A binder to this site on a Toprim domain-containing protein from Desulfurobacterium faces a mixed chemical problem. The largely helical surface sets aromatic and aliphatic side chains among acidic and basic ones, so covering its hydrophobic patches risks taking water away from charged groups that then need new partners.

Target sequence: MEREKQRKLKLWLMELKNFINRTENTIIVVEGKRDKIALKKFGIDRVYPLKGKGFHDFAQILSDEIKPQSIILITDFDPEGEIIFQKLQKIFSRYNLPIDTSFREELRKTGIKFVEEIPKRIFK

Starting nanobody (VHH) sequence: QVQLVESGGGLVQPRGSLRLSCAASGFTFSLYIMSWYRQAPGKEREMVSTISYLGFFTNYSDSVKGRFTISRDNAKNTVYLHMNSLKPEDTAVYYCNAENNPRNPWGQGTQVTVSS

Computed backbone of the complex, before any changes:
Amino acid sequence: MEREKQRKLKLWLMELKNFINRTENTIIVVEGKRDKIALKKFGIDRVYPLKGKGFHDFAQILSDEIKPQSIILITDFDPEGEIIFQKLQKIFSRYNLPIDTSFREELRKTGIKFVEEIPKRIFK
Amino acid sequence: QVQLVESGGGLVQPRGSLRLSCAASGFTFSLYIMSWYRQAPGKEREMVSTISYLGFFTNYSDSVKGRFTISRDNAKNTVYLHMNSLKPEDTAVYYCNAENNPRNPWGQGTQVTVSS
């Protein structure tokens, strides 16, 4: 139960890091700075928090300047995080941005509710 | 050129087993979630199973859960579907797919027929 969820979370991290390392320009979009800090503890560095950004302005920068090959959207699984996820998908799709949703769906299966919890779950 | 080639189908008795294979070429196999779909005559193509990039996460439709097992071998660029406890309702042409591949390739599929 707890050990199985922890194992799934470790496997999730392994797949994420492997994917990022095998692509040239993948970024991860999270809700806030705490989420970015949490992922950095595992060596995941190309993480962009949404807090303090207009979503259309951010999509424009991604489309015109950063031009990522893939954007991994990872928001929290509380009601606010689900709303943000749906809104980002709609906006980023309008800008023809290459969205990945599979990592978020796999993360859901680990039982994590908040992205910032990942280090606590791994190290407990 | 992106190509998917399914094999391993055939005629089998109820409660029998089959192992399907899908050989991939022309793209970086390990960067794609792989899936199996099936299409019975007169029906829409339906998803059967999916497997993540390194194989750590799998999903199954309710109709096959507990009976089918998806696996992949990234060194051989191959995805497999091991089917157990086959039923006549499993009769279909089975296709593999590389999810979100921009070429969106489909192979010819492999026919699975379970006698009634």

All structures and outcomes described here are computed rather than measured, and may not reflect real binding. Residues are numbered sequentially along each chain, without an antibody numbering scheme.

## Mutant Y53T

Binder Tyr53, in CDR2, lies against target Phe19 and Phe103 and hydrogen-bonds to Asp100 and Ser102. For Y53T, the model expects binding to fall sharply, and it finds no reliable bound arrangement. Threonine keeps a hydroxyl but is probably too short to reach the same partners or cover the aromatic patch.

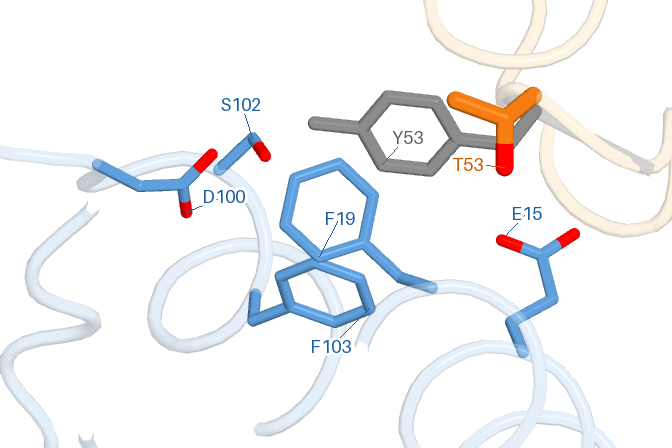
Y53T near target Phe19, Asp100, Ser102 and Phe103, with the old side chain gray, the new one orange and target residues blue. These views use one predicted model apiece and draw its polar contacts as dashes; the text counts only contacts that most of the models share.

## Mutant L54I/G55F

Binder Leu54 rests on target Glu15 and Asn18 and bonds to Glu15 through its backbone, while binder Gly55 only grazes that glutamate. Our calculations indicate that L54I/G55F strongly disfavors complex formation. No dependable complex emerges, and either the branched isoleucine or the bulk replacing glycine could distort the loop.

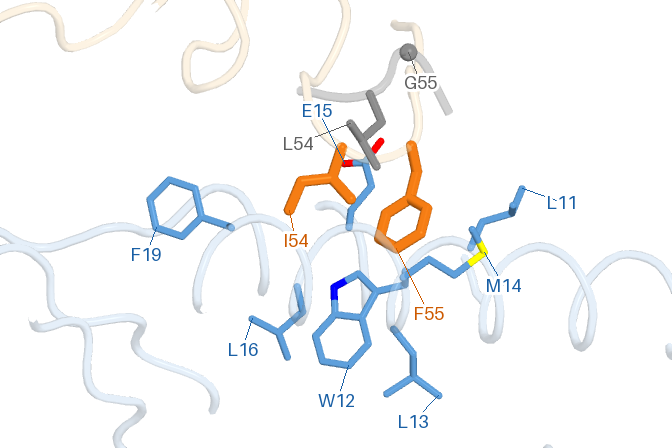
L54I/G55F beside target Leu11, Met14, Glu15 and Phe19.

## Mutant T28I/S52N/F56S

In the binder, Thr28 brushes target Arg22, Ser52 hydrogen-bonds to target Glu15, and Phe56 covers target Leu11, Met14 and Glu15. Taken together, T28I/S52N/F56S appears to disfavor predicted binding heavily. The nanobody cannot be placed with confidence, perhaps through lost hydrophobic cover or a disturbed hydrogen bond.

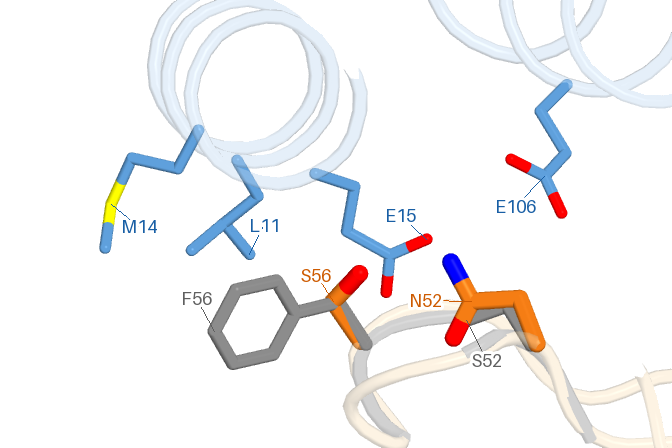
S52N/F56S with target Leu11, Met14, Glu15 and Glu106.

## Mutant L54N

L54N puts a similarly sized amide where binder Leu54 meets target Glu15 and Asn18. The model expects binding to drop steeply and settles on no clear interface. Asparagine could still offer the backbone hydrogen bond, which suggests that the nonpolar side chain itself matters.

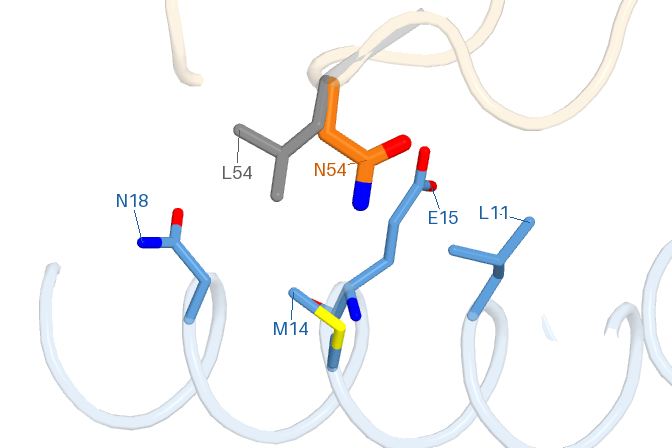
L54N beside target Met14, Glu15 and Asn18.

## Mutant S52A/G55K

S52A/G55K alters two binder neighbors of target Glu15, the hydrogen-bonded Ser52 and the lightly touching Gly55. The calculations indicate that the pair greatly disfavors association, leaving the bound geometry uncertain. Any attraction between lysine and glutamate seems unable to offset the loss of the hydroxyl or of glycine's flexibility.

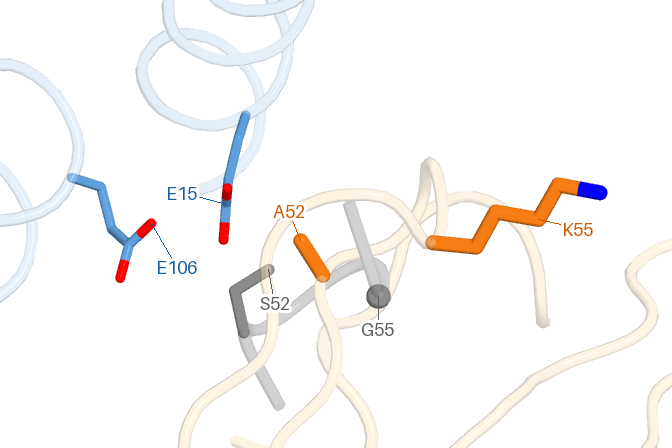
S52A/G55K with target Glu15 and Glu106.

## Mutant S52Q/Y53R/L54F

S52Q/Y53R/L54F rewrites the CDR2 stretch that spans target Glu15, Asn18 and the Phe19 patch. As a set, these mutations appear highly unfavorable to modelled binding, and no credible complex results. Arginine may suit the aromatic patch poorly, though its enlarged neighbors could also crowd the helix.

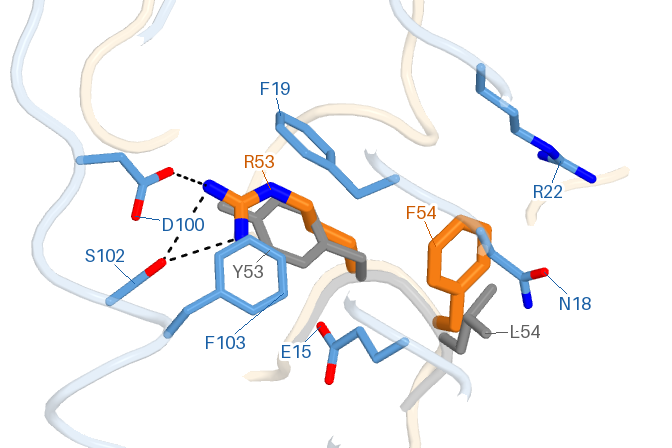
Y53R/L54F among target Glu15, Asn18, Phe19, Asp100 and Phe103.

## Mutant L31N/L54S

Binder Leu31, in CDR1, contacts target Phe19, Arg22 and Thr23, further along the helix that binder Leu54 touches. For L31N/L54S, the model expects a large loss of binding and gives no firm placement. Both mutations trade leucine for a polar residue, plausibly stripping nonpolar cover from that helix.

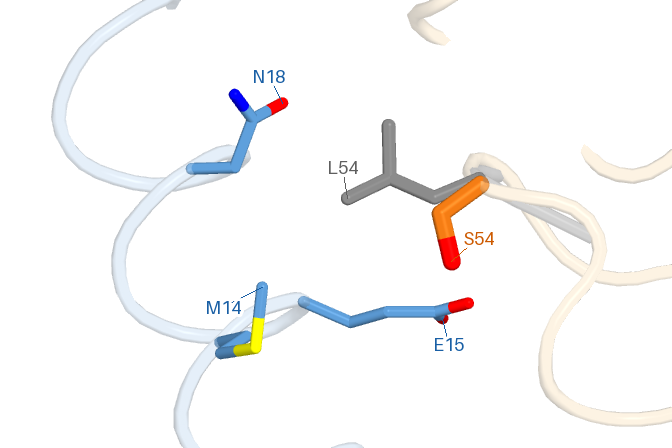
L54S near target Met14, Glu15 and Asn18.

## Mutant I33L/L54Y/F57R

Binder Ile33 skims target Ser102 and Glu106, and binder Phe57 sits among target Lys8, Leu11, Trp12 and Glu106. I33L/L54Y/F57R changes both, along with the leucine over target Glu15 and Asn18. Our calculations indicate that this strongly disfavors the complex, whose structure becomes unreliable. Burying arginine near target Lys8 may be costly, but the mutations cannot be separated.

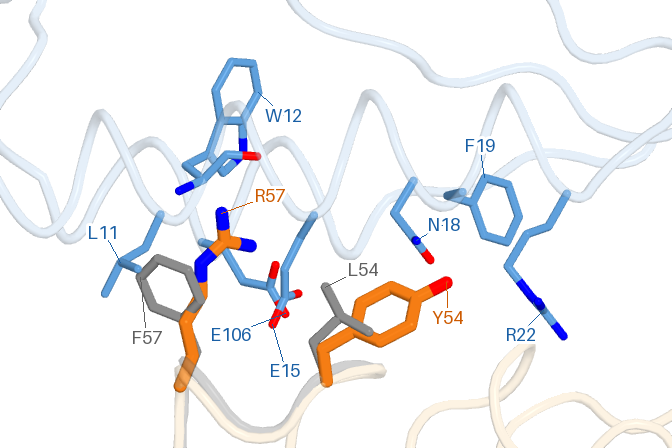
L54Y/F57R with target Leu11, Trp12, Glu15, Asn18 and Glu106.

## Mutant I33F/F57Y

I33F/F57Y, again made in the starting design, enlarges binder Ile33, which scarcely reaches target Ser102 and Glu106, and adds a hydroxyl to the ring beside target Leu11 and Trp12. The pair appears to favor predicted binding and becomes the best design so far.

Binder Phe33 now lies against target Ser102, Phe103 and Glu106. Binder Tyr57 keeps the old ring's contacts, reaches target Glu15 and hydrogen-bonds to Glu106. Elsewhere, binder Tyr53 gains a backbone bond to target Glu15, while binder Ser30 and Leu31 lose some hold on the helix. Fuller packing and the new hydrogen bonds may outweigh those losses, although neither mutation can be credited alone.

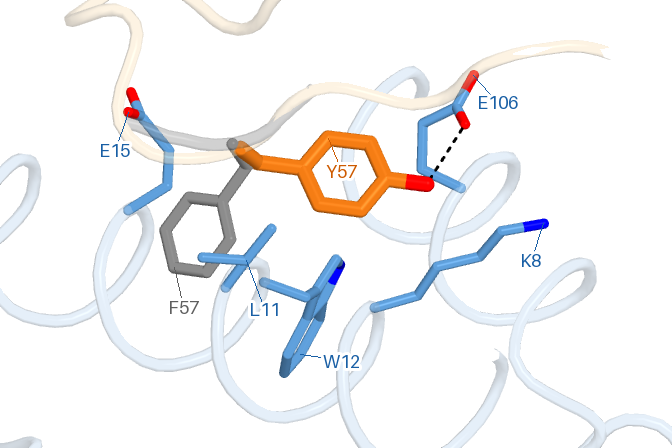
F57Y among target Lys8, Leu11, Trp12, Glu15 and Glu106.

## Mutant Y57M/E99K/N101W

Binder Tyr57 bonds to target Glu106; in CDR3, Glu99 only brushes target Ser102, and binder Asn101 has no stable partner. For Y57M/E99K/N101W, the model expects binding to rise, and these mutations are carried forward with Phe33.

Binder Met57 gives up the hydrogen bond and target Lys8 but reaches target Phe103, while still touching Leu11, Trp12, Glu15 and Glu106. Binder Lys99 forms a salt bridge with target Glu105, whereas binder Trp101 makes no lasting contact. Binder Leu31 regains target Phe19, and binder Gly55 and Asn59 lose bonds to target Glu15 and Lys8, respectively. The gain could come from methionine's flexible fit, the charge reversal, or both.

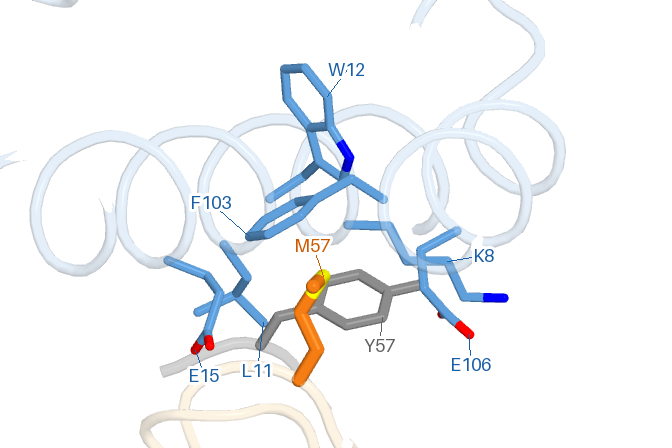
Y57M among target Leu11, Trp12, Glu15, Phe103 and Glu106.

## Mutant S52G/L54Q/K99E

Binder Ser52 bonds to target Glu15, binder Leu54 now extends to target Phe19 and Arg22, and binder Lys99 pairs with target Glu105. The calculations indicate that S52G/L54Q/K99E severely disfavors complex formation, with no trustworthy interface. Earlier designs accommodate Glu99, so the missing hydroxyl and the polar replacement for leucine are the likelier causes.

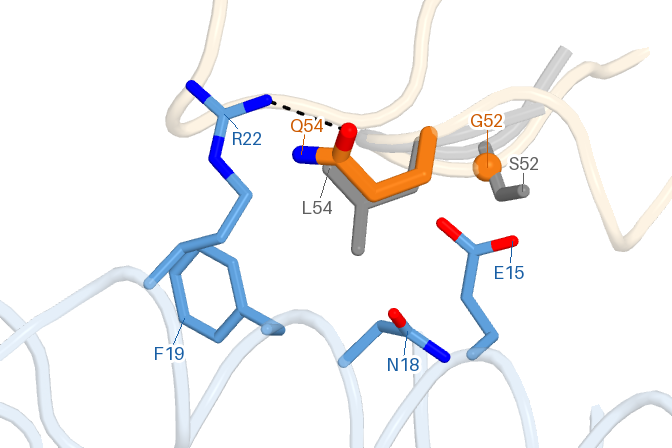
S52G/L54Q beside target Glu15, Asn18, Phe19 and Arg22.

## Mutant Y53F/L54R

Y53F/L54R removes the binder hydroxyl directed at target Asp100 and replaces the leucine touching target Phe19 and Arg22. Together they appear very damaging to predicted binding, and the nanobody's position is unresolved. A lost hydrogen bond and repulsion from target Arg22 are both plausible explanations.

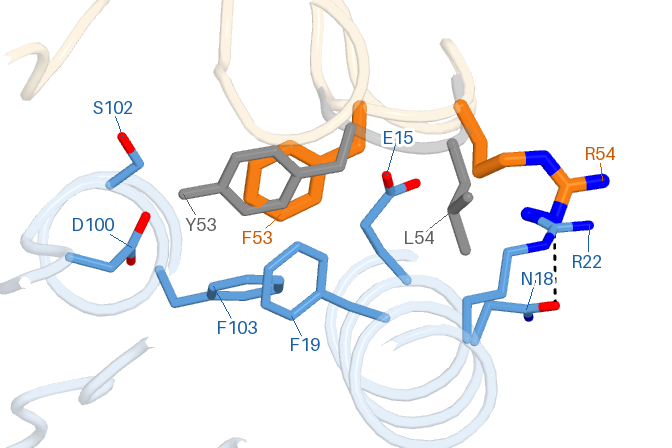
Y53F/L54R with target Glu15, Phe19, Arg22 and Asp100.

## Mutant M57F

M57F restores the starting residue where binder Met57 contacts target Leu11, Trp12 and Phe103. The model expects binding to fall far below that of the best design so far, and offers no convincing complex. Since phenylalanine fits in the starting design, the preference probably depends on context: alongside binder Phe33 and the altered CDR3, a rigid ring may no longer settle here.

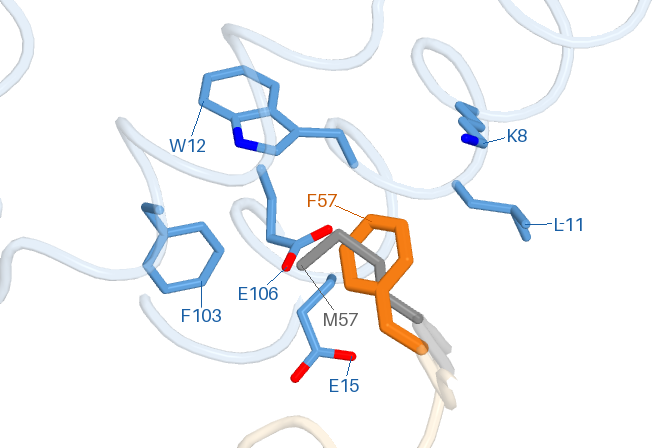
M57F among target Leu11, Trp12, Phe103 and Glu106.

## Mutant P102R

Binder Pro102, in CDR3, has no persistent contact with the target. Our calculations indicate that P102R strongly favors complex formation, making this the best design so far.

The arginine finds no steady partner either, so its own contacts do not explain the gain. However, binder Trp101 now hydrogen-bonds to the backbone of target Gln69, binder Gly55 recovers its backbone bond to target Glu15, and binder Asn59 rests against target Lys109. The salt bridge from binder Lys99 disappears. Removing proline's backbone constraint may let CDR3 seat the neighboring tryptophan.

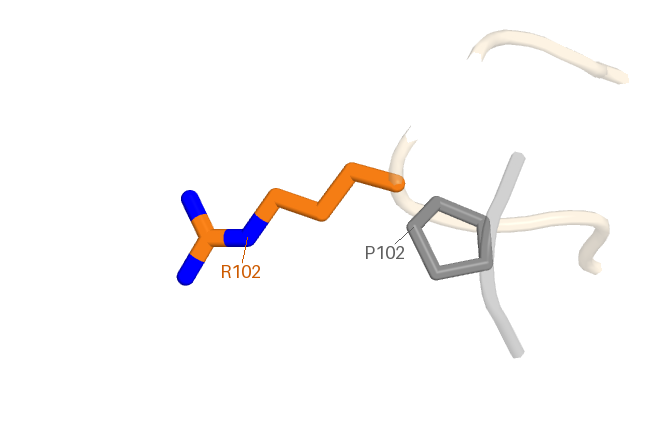
P102R, with no target residue close enough to be drawn.

## Mutant F56D

Binder Phe56 covers target Met14, Glu15 and Asn18, with a backbone bond to Glu15. Taken on its own, F56D appears to disfavor computed binding greatly, and no well-defined complex remains. Aspartate likely both uncovers the methionine and repels the glutamate.

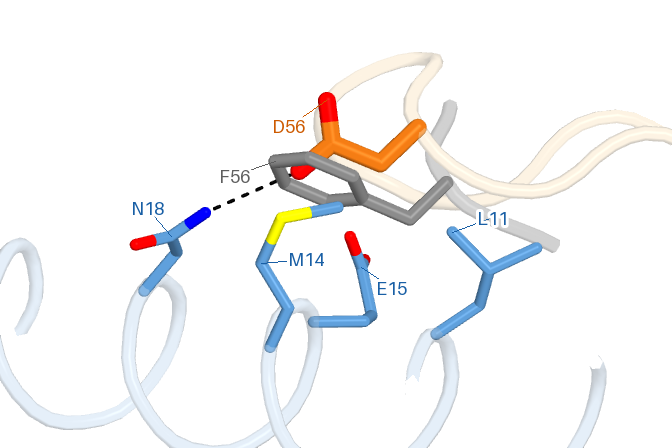
F56D beside target Leu11, Met14, Glu15 and Asn18.

## Mutant Y53W/G55Y/M57N

In the binder, Tyr53 bonds to target Asp100, Gly55 bonds to target Glu15, and Met57 lies by target Trp12. For Y53W/G55Y/M57N, the model expects much weaker binding and cannot orient the nanobody reliably. Larger rings may overcrowd the loop, while asparagine is a poor match for a hydrophobic patch.

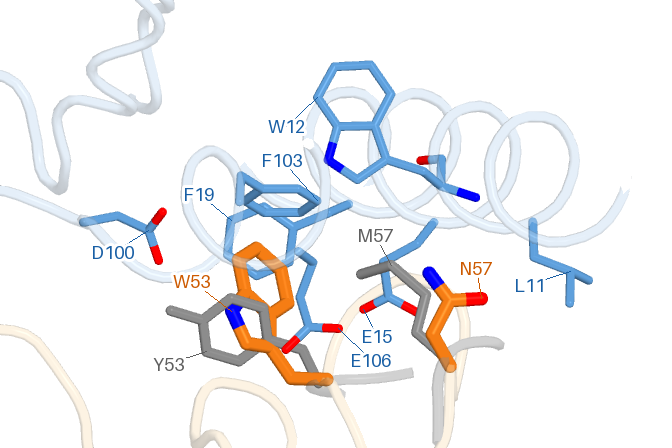
Y53W/M57N with target Trp12, Glu15, Phe19, Asp100 and Phe103.

## Mutant Y53P/N59D

Binder Tyr53 engages target Glu15, Phe19, Asp100 and Phe103, and binder Asn59 hydrogen-bonds to target Glu106 and Lys109. The calculations indicate that Y53P/N59D strongly disfavors binding, although a complex is still modelled.

Binder Pro53 touches only target Glu15 and Phe19, and has no backbone NH to donate. Binder Asp59 forms salt bridges with target Lys8 and Lys109 but sits near the like-charged Glu106. These ion pairs apparently cannot repay that repulsion and the loss of the tyrosine.

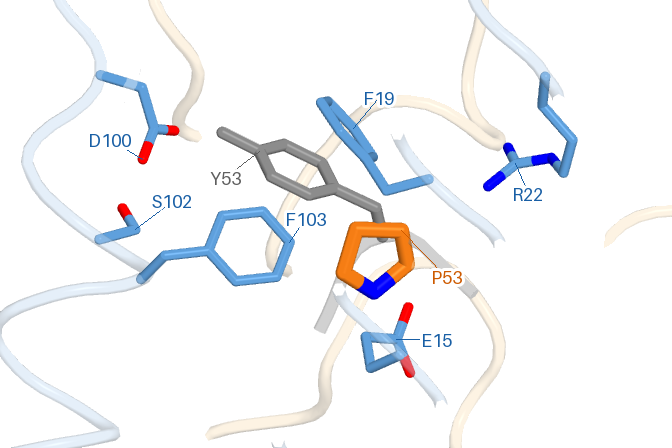
Y53P near target Glu15, Phe19, Asp100 and Phe103.

## Mutant F56H/M57R

F56H/M57R replaces the binder residues covering target Met14, Leu11 and Trp12. The combination appears to disfavor predicted binding by a wide margin, with no secure bound structure. Both replacements are more polar and probably costlier to bury on this surface.

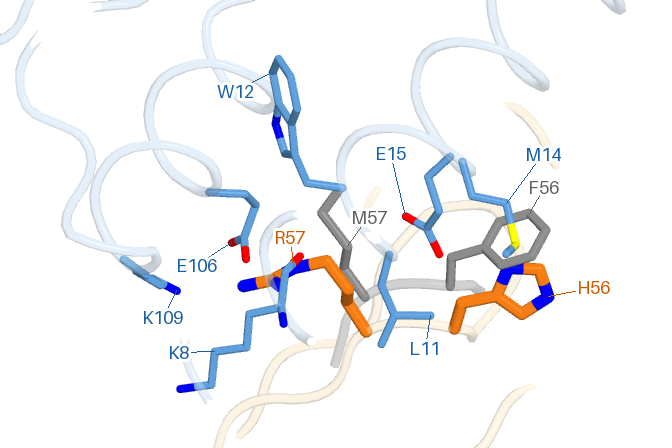
F56H/M57R with target Leu11, Trp12, Met14, Glu15 and Glu106.

## Preferences of the site

The best design overall carries I33F/F57M/E99K/N101W/P102R and is predicted to bind far better than the starting nanobody, with a confidently modelled interface.

Final sequence: QVQLVESGGGLVQPRGSLRLSCAASGFTFSLYFMSWYRQAPGKEREMVSTISYLGFMTNYSDSVKGRFTISRDNAKNTVYLHMNSLKPEDTAVYYCNAKNWRRNPWGQGTQVTVSS

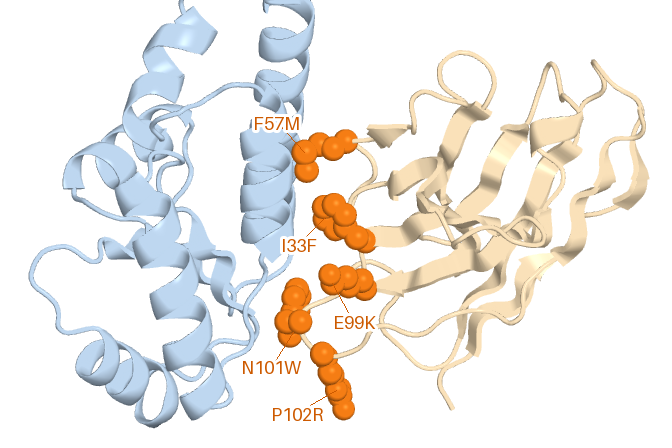
The final complex, with the target pale blue, the binder pale orange and side chains that differ from the start as orange spheres.

The predictions favor a CDR2 that surrounds target Glu15 with hydrogen bonds, from the Ser52 hydroxyl and the backbone of residues 53 to 56, while covering the nonpolar surface nearby. In the binder, this means tyrosine at 53, leucine at 54, phenylalanine at 56 and, in the later designs, flexible methionine at 57. Ser52, Gly55 and Asn59 seem worth keeping, although none is mutated alone.

Around this core, the model favors a binder with Phe33 against target Ser102 and Glu106, and with Trp101 against target Phe19, Ser70 and Pro98 to Asp100, apparently helped by arginine in place of binder Pro102. The predictions argue against shortening binder Tyr53, placing polar or charged side chains at 54, 56 or 57, and trading core packing for salt bridges.